Nanobody substitutions against a Corynebacterium DUF1902 protein

The target is a DUF1902 domain-containing protein from Corynebacterium: MNRFTATVEYSSGWWVGQLEEDAGVIVQARSVEQLRNEFREALRLFPELTAHPATAHIEITVVGEAGGAGSTS

The starting nanobody, numbered sequentially along its chain, is: EVQLVESGGGLVQPGGSLTLSCAASGFTLSDYVMAWYRQAPGKKRELVAGILIDGDPLYMDSVKGRFTISRDNAKNSVYLQMNSLRAEDTAVYYCAARNRARPGKLYWGQGTLVTVSS

The predicted pose of the binder on its target:
């Protein structure tokens, strides 16, 4: 399966995200869609995680004071 | 065993240039993916650029067109040429190595500070 989960947060005009599957995949962008693109670029460095980084599905979990999307755990 | 030593950091003016170097020992570069990360004050560490085992470079959008990563296998070293530097590039820059045989394990250098300020 070519699917990953990213924990993201927004601060001072930037989205910063890190994959749960690998702590070394940490990227930032100006929008969530750009963040997904940055994750896909970064996955090119980790061929053991996926053979198809350009088409990886990135599930976003936003974190913050009140929690992210789908909050209250 | 595996050691990464960064150098080349310093104070530079906006619009200026700086070259970072990362000397590796205890391993052969051709078996590793090499990358540069940075951590600005009060922010999380982030990937900046990487060089694949086959030598293909990769750049995060924030540095595309301004930074160039390169590798010299004979010197077992990786370089980051930084041009058109901006205040937001101020950070501690870390060289990292990832052994493709040991997924999830990153080896880190000590970091070198780059300050972009007038």
């Amino acid at each position: 399966m070519n699917r990953f989960t990213a924990t993201v947060e927004y601060s001072s005009g930037w989205w910063v995200g890190q994959l749960e599957e690998d702590a070394g995949v940490i990227v930032q962008a100006r929008s969530v869609e750009q963040l997904r693109n940055e994750f896909r670029e970064a996955l090119r460095l980790f061929p053991e995680l996926t053979a198809h980084p350009a088409t990886a599905h990135i599930e976003i979990t936003v974190v913050g004071e009140a929690g992210g999307a789908g909050s209250t755990s | 065993e595996v050691q990464l030593v960064e150098s080349g950091g310093g104070l530079v003016q906006p619009g200026g240039s700086l070259t970072l170097s990362c000397a590796a020992s205890g391993f052969t570069l051709s078996d590793y993916v090499m990358a540069w990360y940075r951590q600005a004050p009060g922010k999380k560490r982030e990937l900046v650029a990487g060089i694949l085992i086959d030598g293909d470079p990769l750049y995060m959008d924030s540095v595309k067109g301004r930074f160039t990563i390169s590798r010299d296998n004979a010197k077992n070293s990786v370089y980051l040429q930084m041009n058109s530097l901006r205040a937001e590039d101020t950070a501690v820059y870390y060289c990292a190595a990832r052994n493709r045989a040991r997924p999830g394990k990153l080896y880190w250098g000590q970091g070198t500070l780059v300050t972009v300020s007038s």

All structures and binding effects here are predictions rather than measurements, and they may be mistaken.

What does L58→Y, in the nanobody's CDR2, do to the starting design? It is strongly disfavored by the calculation. The leucine rests against E41, R44 and L45 on a target helix, whereas the tyrosine mutant cannot be placed on the target with confidence. The ring is probably too bulky for this spot. The starting design remains the parent, the best design so far.

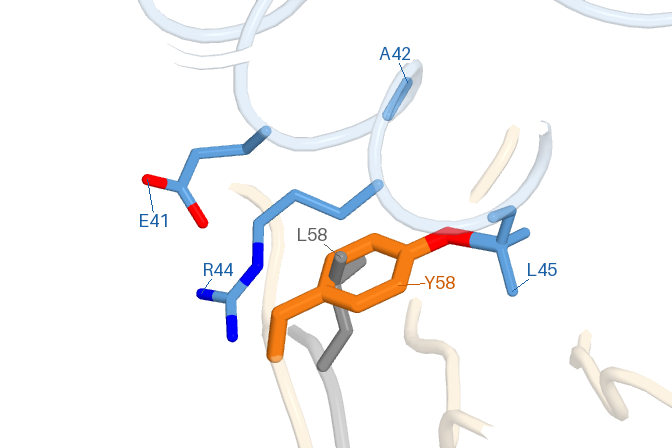
L58→Y is shown with the old side chain gray, the new one orange, and target E41, A42, R44 and L45 blue. In every panel, a dashed line is a polar contact in that particular model; the text follows the consensus of the predictions, so the two can differ.

How does L52→W + R98→S compare with the parent? It underperforms in silico. Binder L52, in CDR2, lies against target L45, while R98, in CDR3, touches target F46 and forms salt bridges with D22 and E48. The mutant has no reliable pose, and either the large tryptophan or the short, uncharged serine could be responsible.

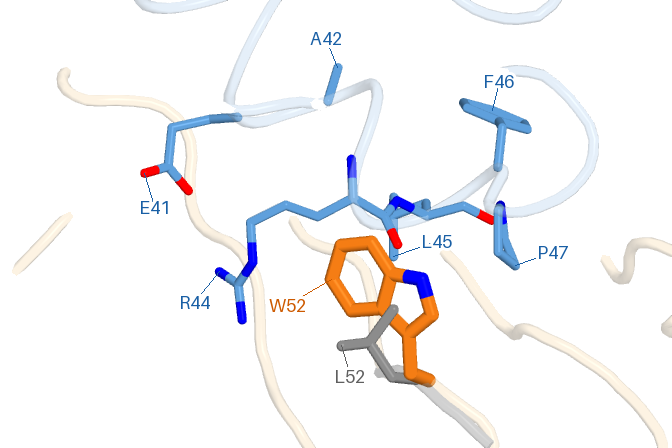
L52→W is overlaid on the parent's pose near target R44, L45, F46 and P47.

What about L52→N + D56→F, both in CDR2? The pair is expected to reduce affinity. A polar amide replaces the leucine against target L45, and phenylalanine removes a negative charge that just reaches target R44. Both losses seem unhelpful, but the binding geometry is uncertain and their effects cannot be separated.

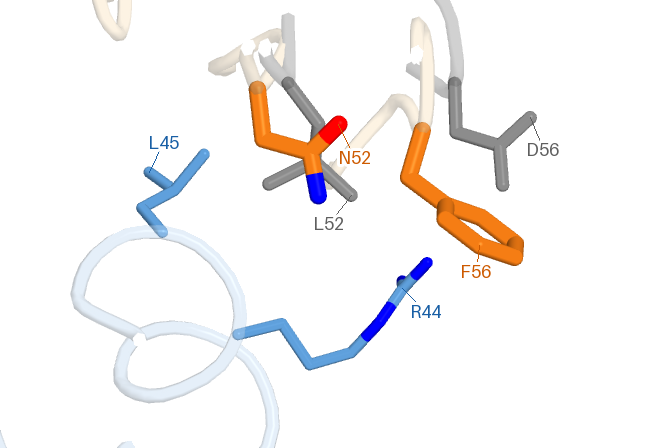
L52→N + D56→F is overlaid on the parent's pose beside target R44 and L45.

How does G50→A + L58→D fare? The calculation heavily disfavors it and finds no dependable pose. Binder G50, in CDR2, only grazes target L45, so an added methyl group may crowd it. Aspartate at 58 would also put a charge beside that hydrophobic residue and near the target's like-charged E41.

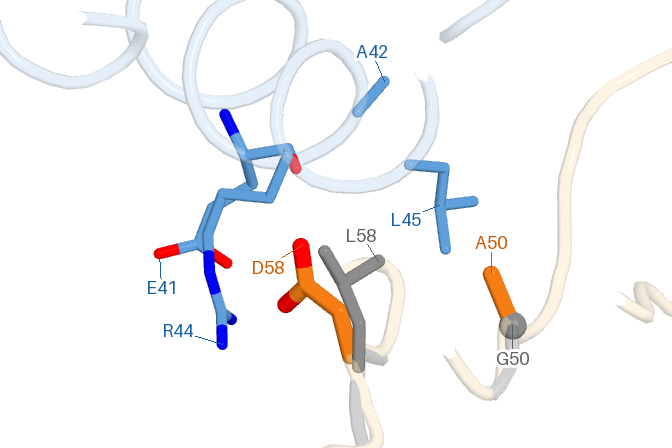
G50→A + L58→D is laid onto the parent's pose with target E41, A42, R44 and L45.

Does G50→Q + I51→V help or hurt? This mutant underperforms badly in silico, with no settled placement. Both original CDR2 residues merely brush target L45. Glutamine in place of glycine is much the larger change, which suggests crowding, though the valine may contribute.

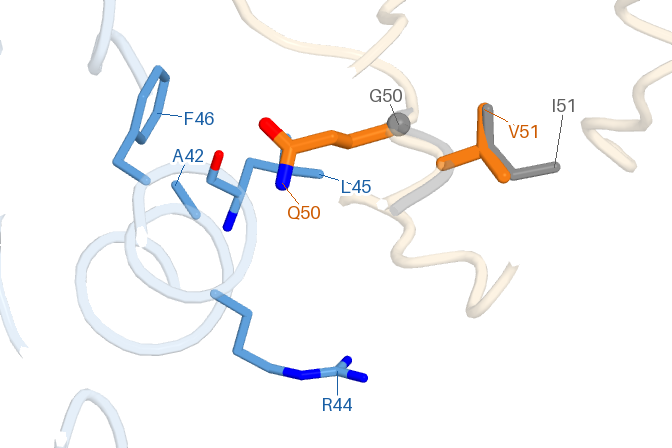
G50→Q + I51→V is superimposed on the parent's pose near target A42, R44, L45 and F46.

What happens with L52→Y alone? Affinity is expected to fall. The leucine makes a hydrophobic contact with target L45, and no trustworthy pose shows what tyrosine does instead. With tryptophan and asparagine also appearing in disfavored pairs, a medium-sized aliphatic side chain seems to suit this position.

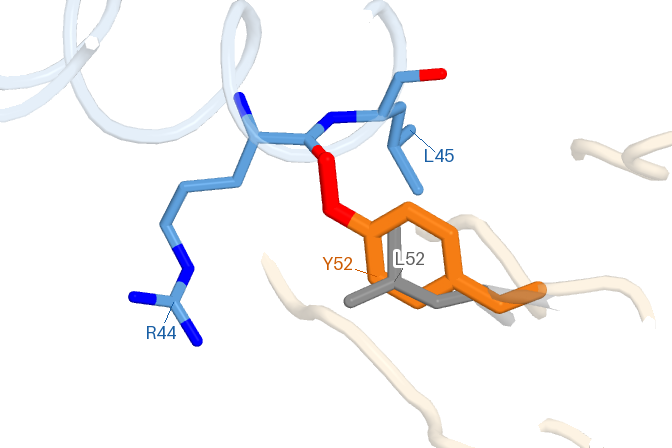
L52→Y appears beside target R44 and L45.

What is the effect of G50→I + P57→Q? It is strongly disfavored by the calculation, and its orientation on the target is unresolved. Isoleucine matches target L45 chemically but may not fit where glycine sits. Binder P57 has only slight contact with target R44, although replacing a proline could loosen CDR2.

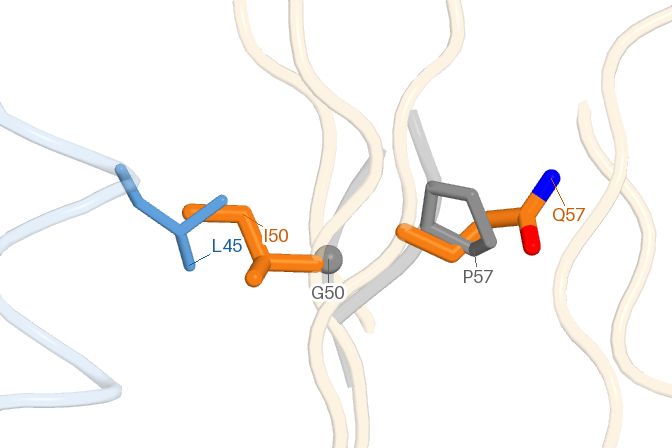
G50→I + P57→Q is laid onto the parent's pose next to target L45.

How does R98→I compare? It performs about the same in silico and is not carried forward. Isoleucine gives up the salt bridges to target D22 and E48 but still leans on F46, and binder L106 gains contact with target G24. Nonpolar packing may make up for the lost charge pairing.

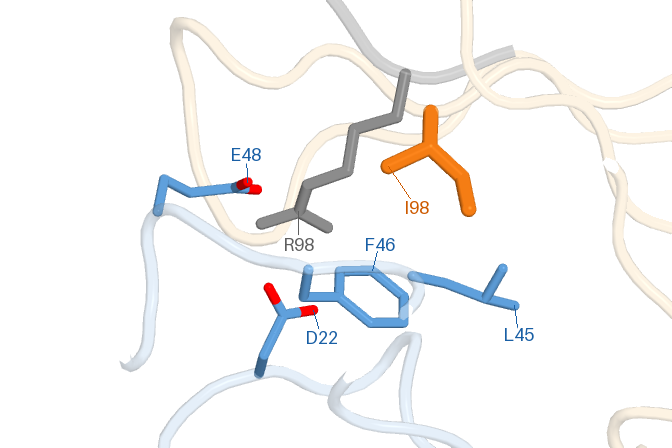
R98→I is shown with target D22, L45, F46 and E48.

And R98→H, at the same position? The calculation disfavors it and yields no confident structure for the complex. Histidine is shorter than arginine, mostly uncharged and more polar than isoleucine. It may therefore provide neither the salt bridges to target D22 and E48 nor equally good packing on F46.

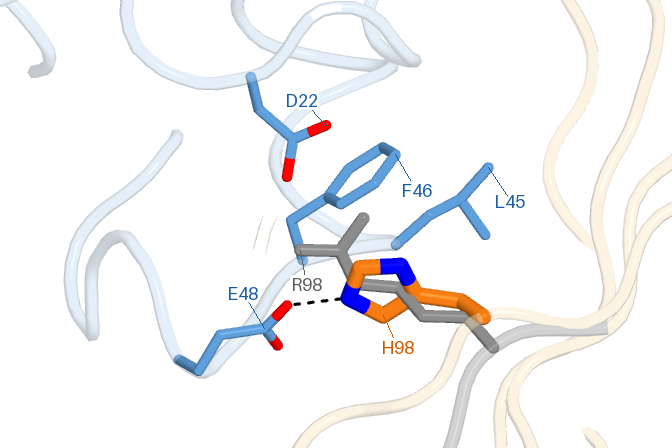
R98→H is shown with target D22, L45, F46 and E48.

What does L58→V do? It is expected to enhance affinity greatly, and this mutant becomes the parent. Valine keeps the contacts with target R44 and L45, though in this model it drops the one with E41. The contacts alone do not explain the gain. A compact hydrophobic side chain may let CDR2 sit more comfortably against the helix than leucine, tyrosine or aspartate does.

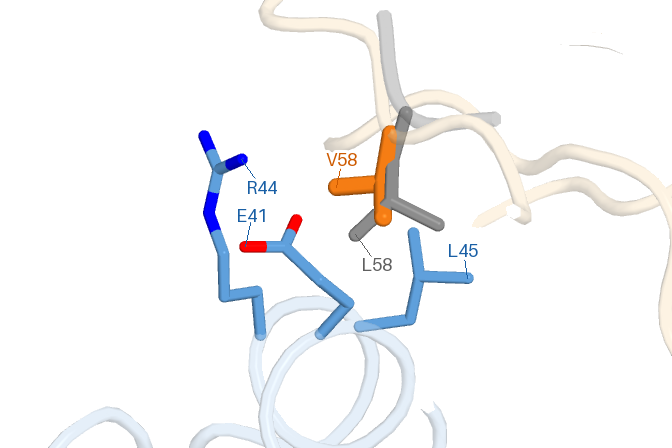
L58→V appears against target E41, R44 and L45.

With V58 in place, how does R98→Q fare? It underperforms the parent in silico. Glutamine still touches target F46 and hydrogen-bonds to E48, but the salt bridges are gone. Elsewhere, binder V58 picks up target E41, and binder K44 loses target V16. A neutral amide plausibly offers neither arginine's charge attraction nor isoleucine's hydrophobicity.

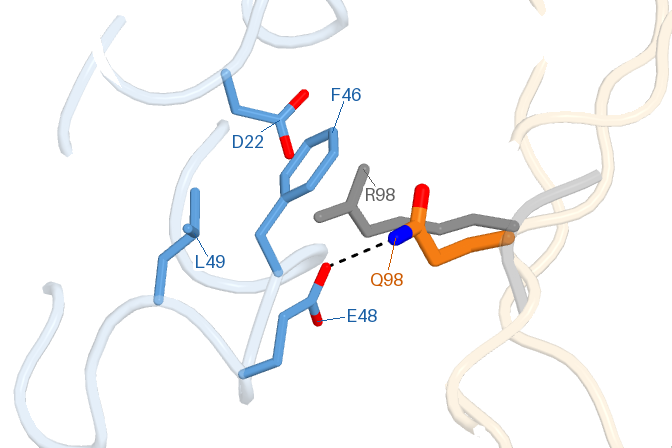
R98→Q is drawn with target D22, F46, E48 and L49.

What follows from G50→N on its own? It is expected to reduce affinity sharply. Glycine's glancing contact with target L45 gives way to an uncertain pose, and here position 50 alone is responsible. Alanine, glutamine and isoleucine all occur in strongly disfavored pairs too, so there is probably little room for any side chain.

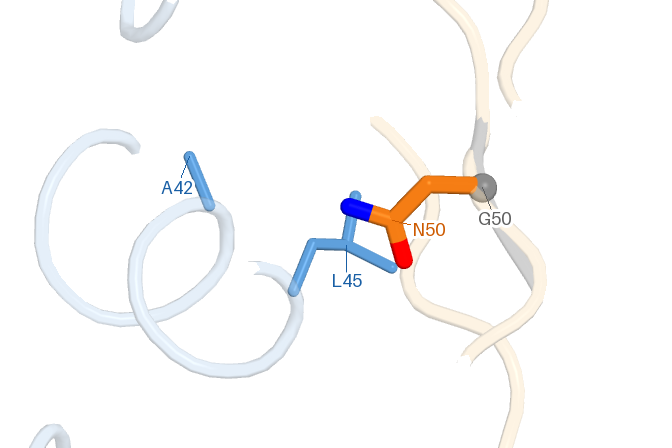
G50→N is overlaid on the parent's pose near target A42 and L45.

How does P57→Q + V58→Y perform? It falls far below the parent in silico and cannot be positioned reliably. The binder loses the proline that skims target R44 and the valine that rests on R44 and L45. Tyrosine at 58 is strongly disfavored by itself in the starting design, making it the likelier cause, although glutamine at 57 is never tested alone.

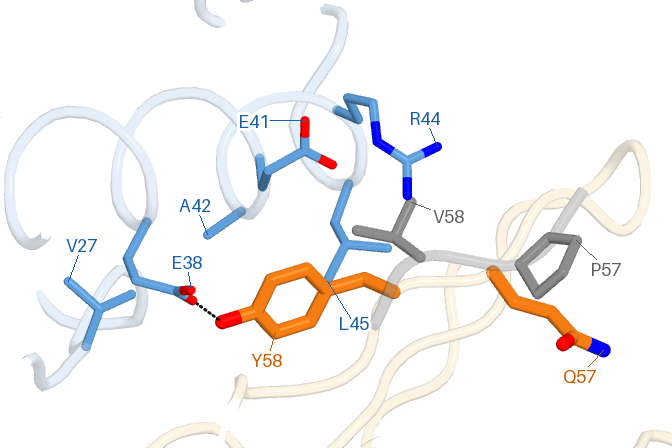
P57→Q + V58→Y is shown near target E38, E41, R44 and L45.

What does R100→T, in CDR3, bring? It is favored by the calculation and joins V58 in the parent. Arginine hardly engages target P47 and E48, whereas threonine packs against both. A short, branched side chain seems to fit this target loop better than a long, flexible one, even one opposite in charge to E48.

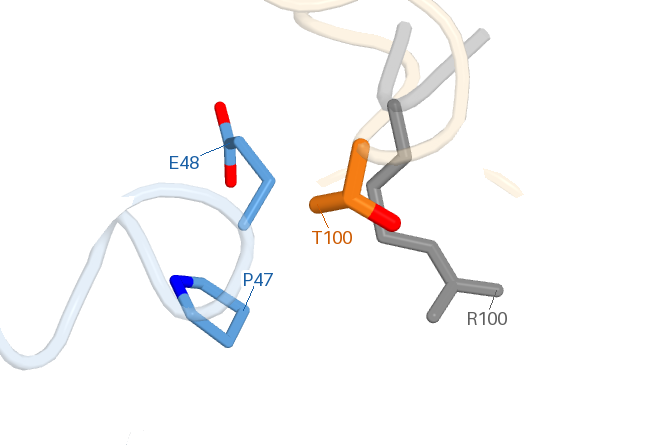
R100→T appears beside target P47 and E48.

Does L29→F + L106→Q make a difference? The pair outperforms the parent in silico, and both substitutions are kept. Binder position 29, in CDR1, has no consistent target contact before or after, and position 106, in CDR3, only grazes target G24 with either residue. The contacts leave the gain unexplained, and neither substitution can be credited alone.

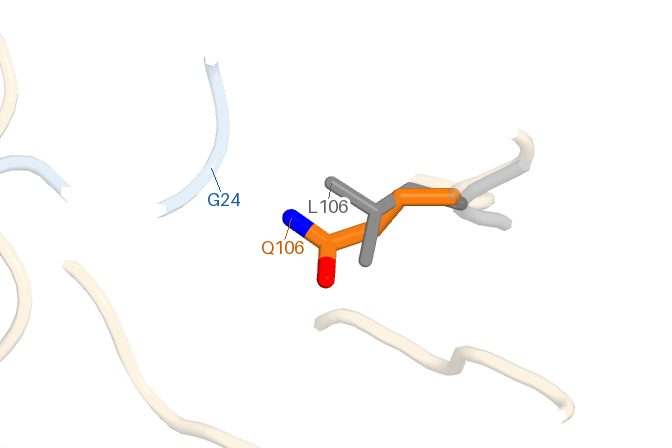
L106→Q is shown near target G24.

How does V58→Q + R98→K compare with this parent? The calculation strongly disfavors it. Lysine preserves what arginine does in the parent: a hydrogen bond to the target's L45 backbone, packing on F46 and a salt bridge with E48. Glutamine retains target R44 and L45 but loses E41, which valine touches in this parent, and binder D56 loses its salt bridge with target R44. These changes point toward the longer, polar residue at 58, without ruling out the lysine.

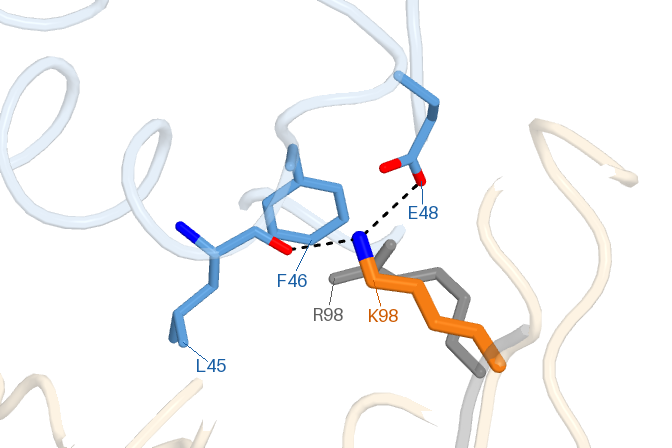
R98→K is drawn with target L45, F46 and E48.

The best design overall carries L29→F + L58→V + R100→T + L106→Q, far outperforms the start in silico and has a confidently predicted interface: EVQLVESGGGLVQPGGSLTLSCAASGFTFSDYVMAWYRQAPGKKRELVAGILIDGDPVYMDSVKGRFTISRDNAKNSVYLQMNSLRAEDTAVYYCAARNTARPGKQYWGQGTLVTVSS

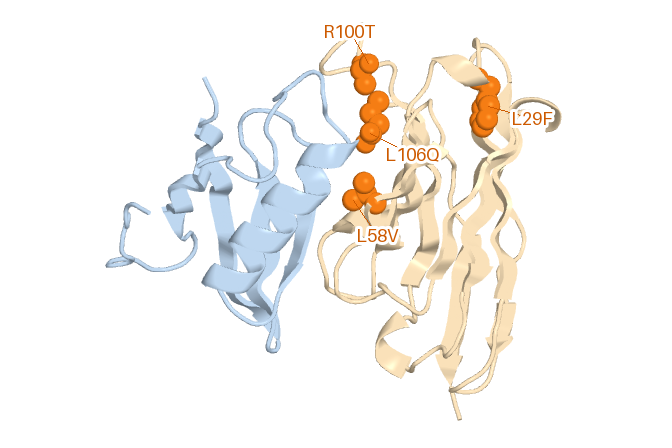
The final complex has the target in pale blue, the binder in pale orange and the substituted side chains as orange spheres.

The predictions favor a binder that covers the target helix around L45 with moderately sized hydrophobic side chains, here L47, L52, V58 and M60. Valine is the best residue tried at binder position 58, and leucine at 52, while position 50 is best left as glycine. Polar contacts surround this patch: the binder's L47 backbone pairs with that of target I26, binder Y37 hydrogen-bonds to the target's G24 backbone, binder K43 and E46 hydrogen-bond to target Q28, and binder D56 forms a salt bridge with target R44. The framework residues among these are never varied, so their importance is inferred from the model alone.

At the target loop from F46 to E48, the calculation favors threonine over arginine at binder position 100. At 98 it prefers arginine to histidine or glutamine, with isoleucine about equal in the starting design. It also favors binder F29 and Q106 together, for reasons that are unclear. The predictions argue against adding a side chain at 50, an aromatic ring at 52 or 58, or a polar or charged group at 58.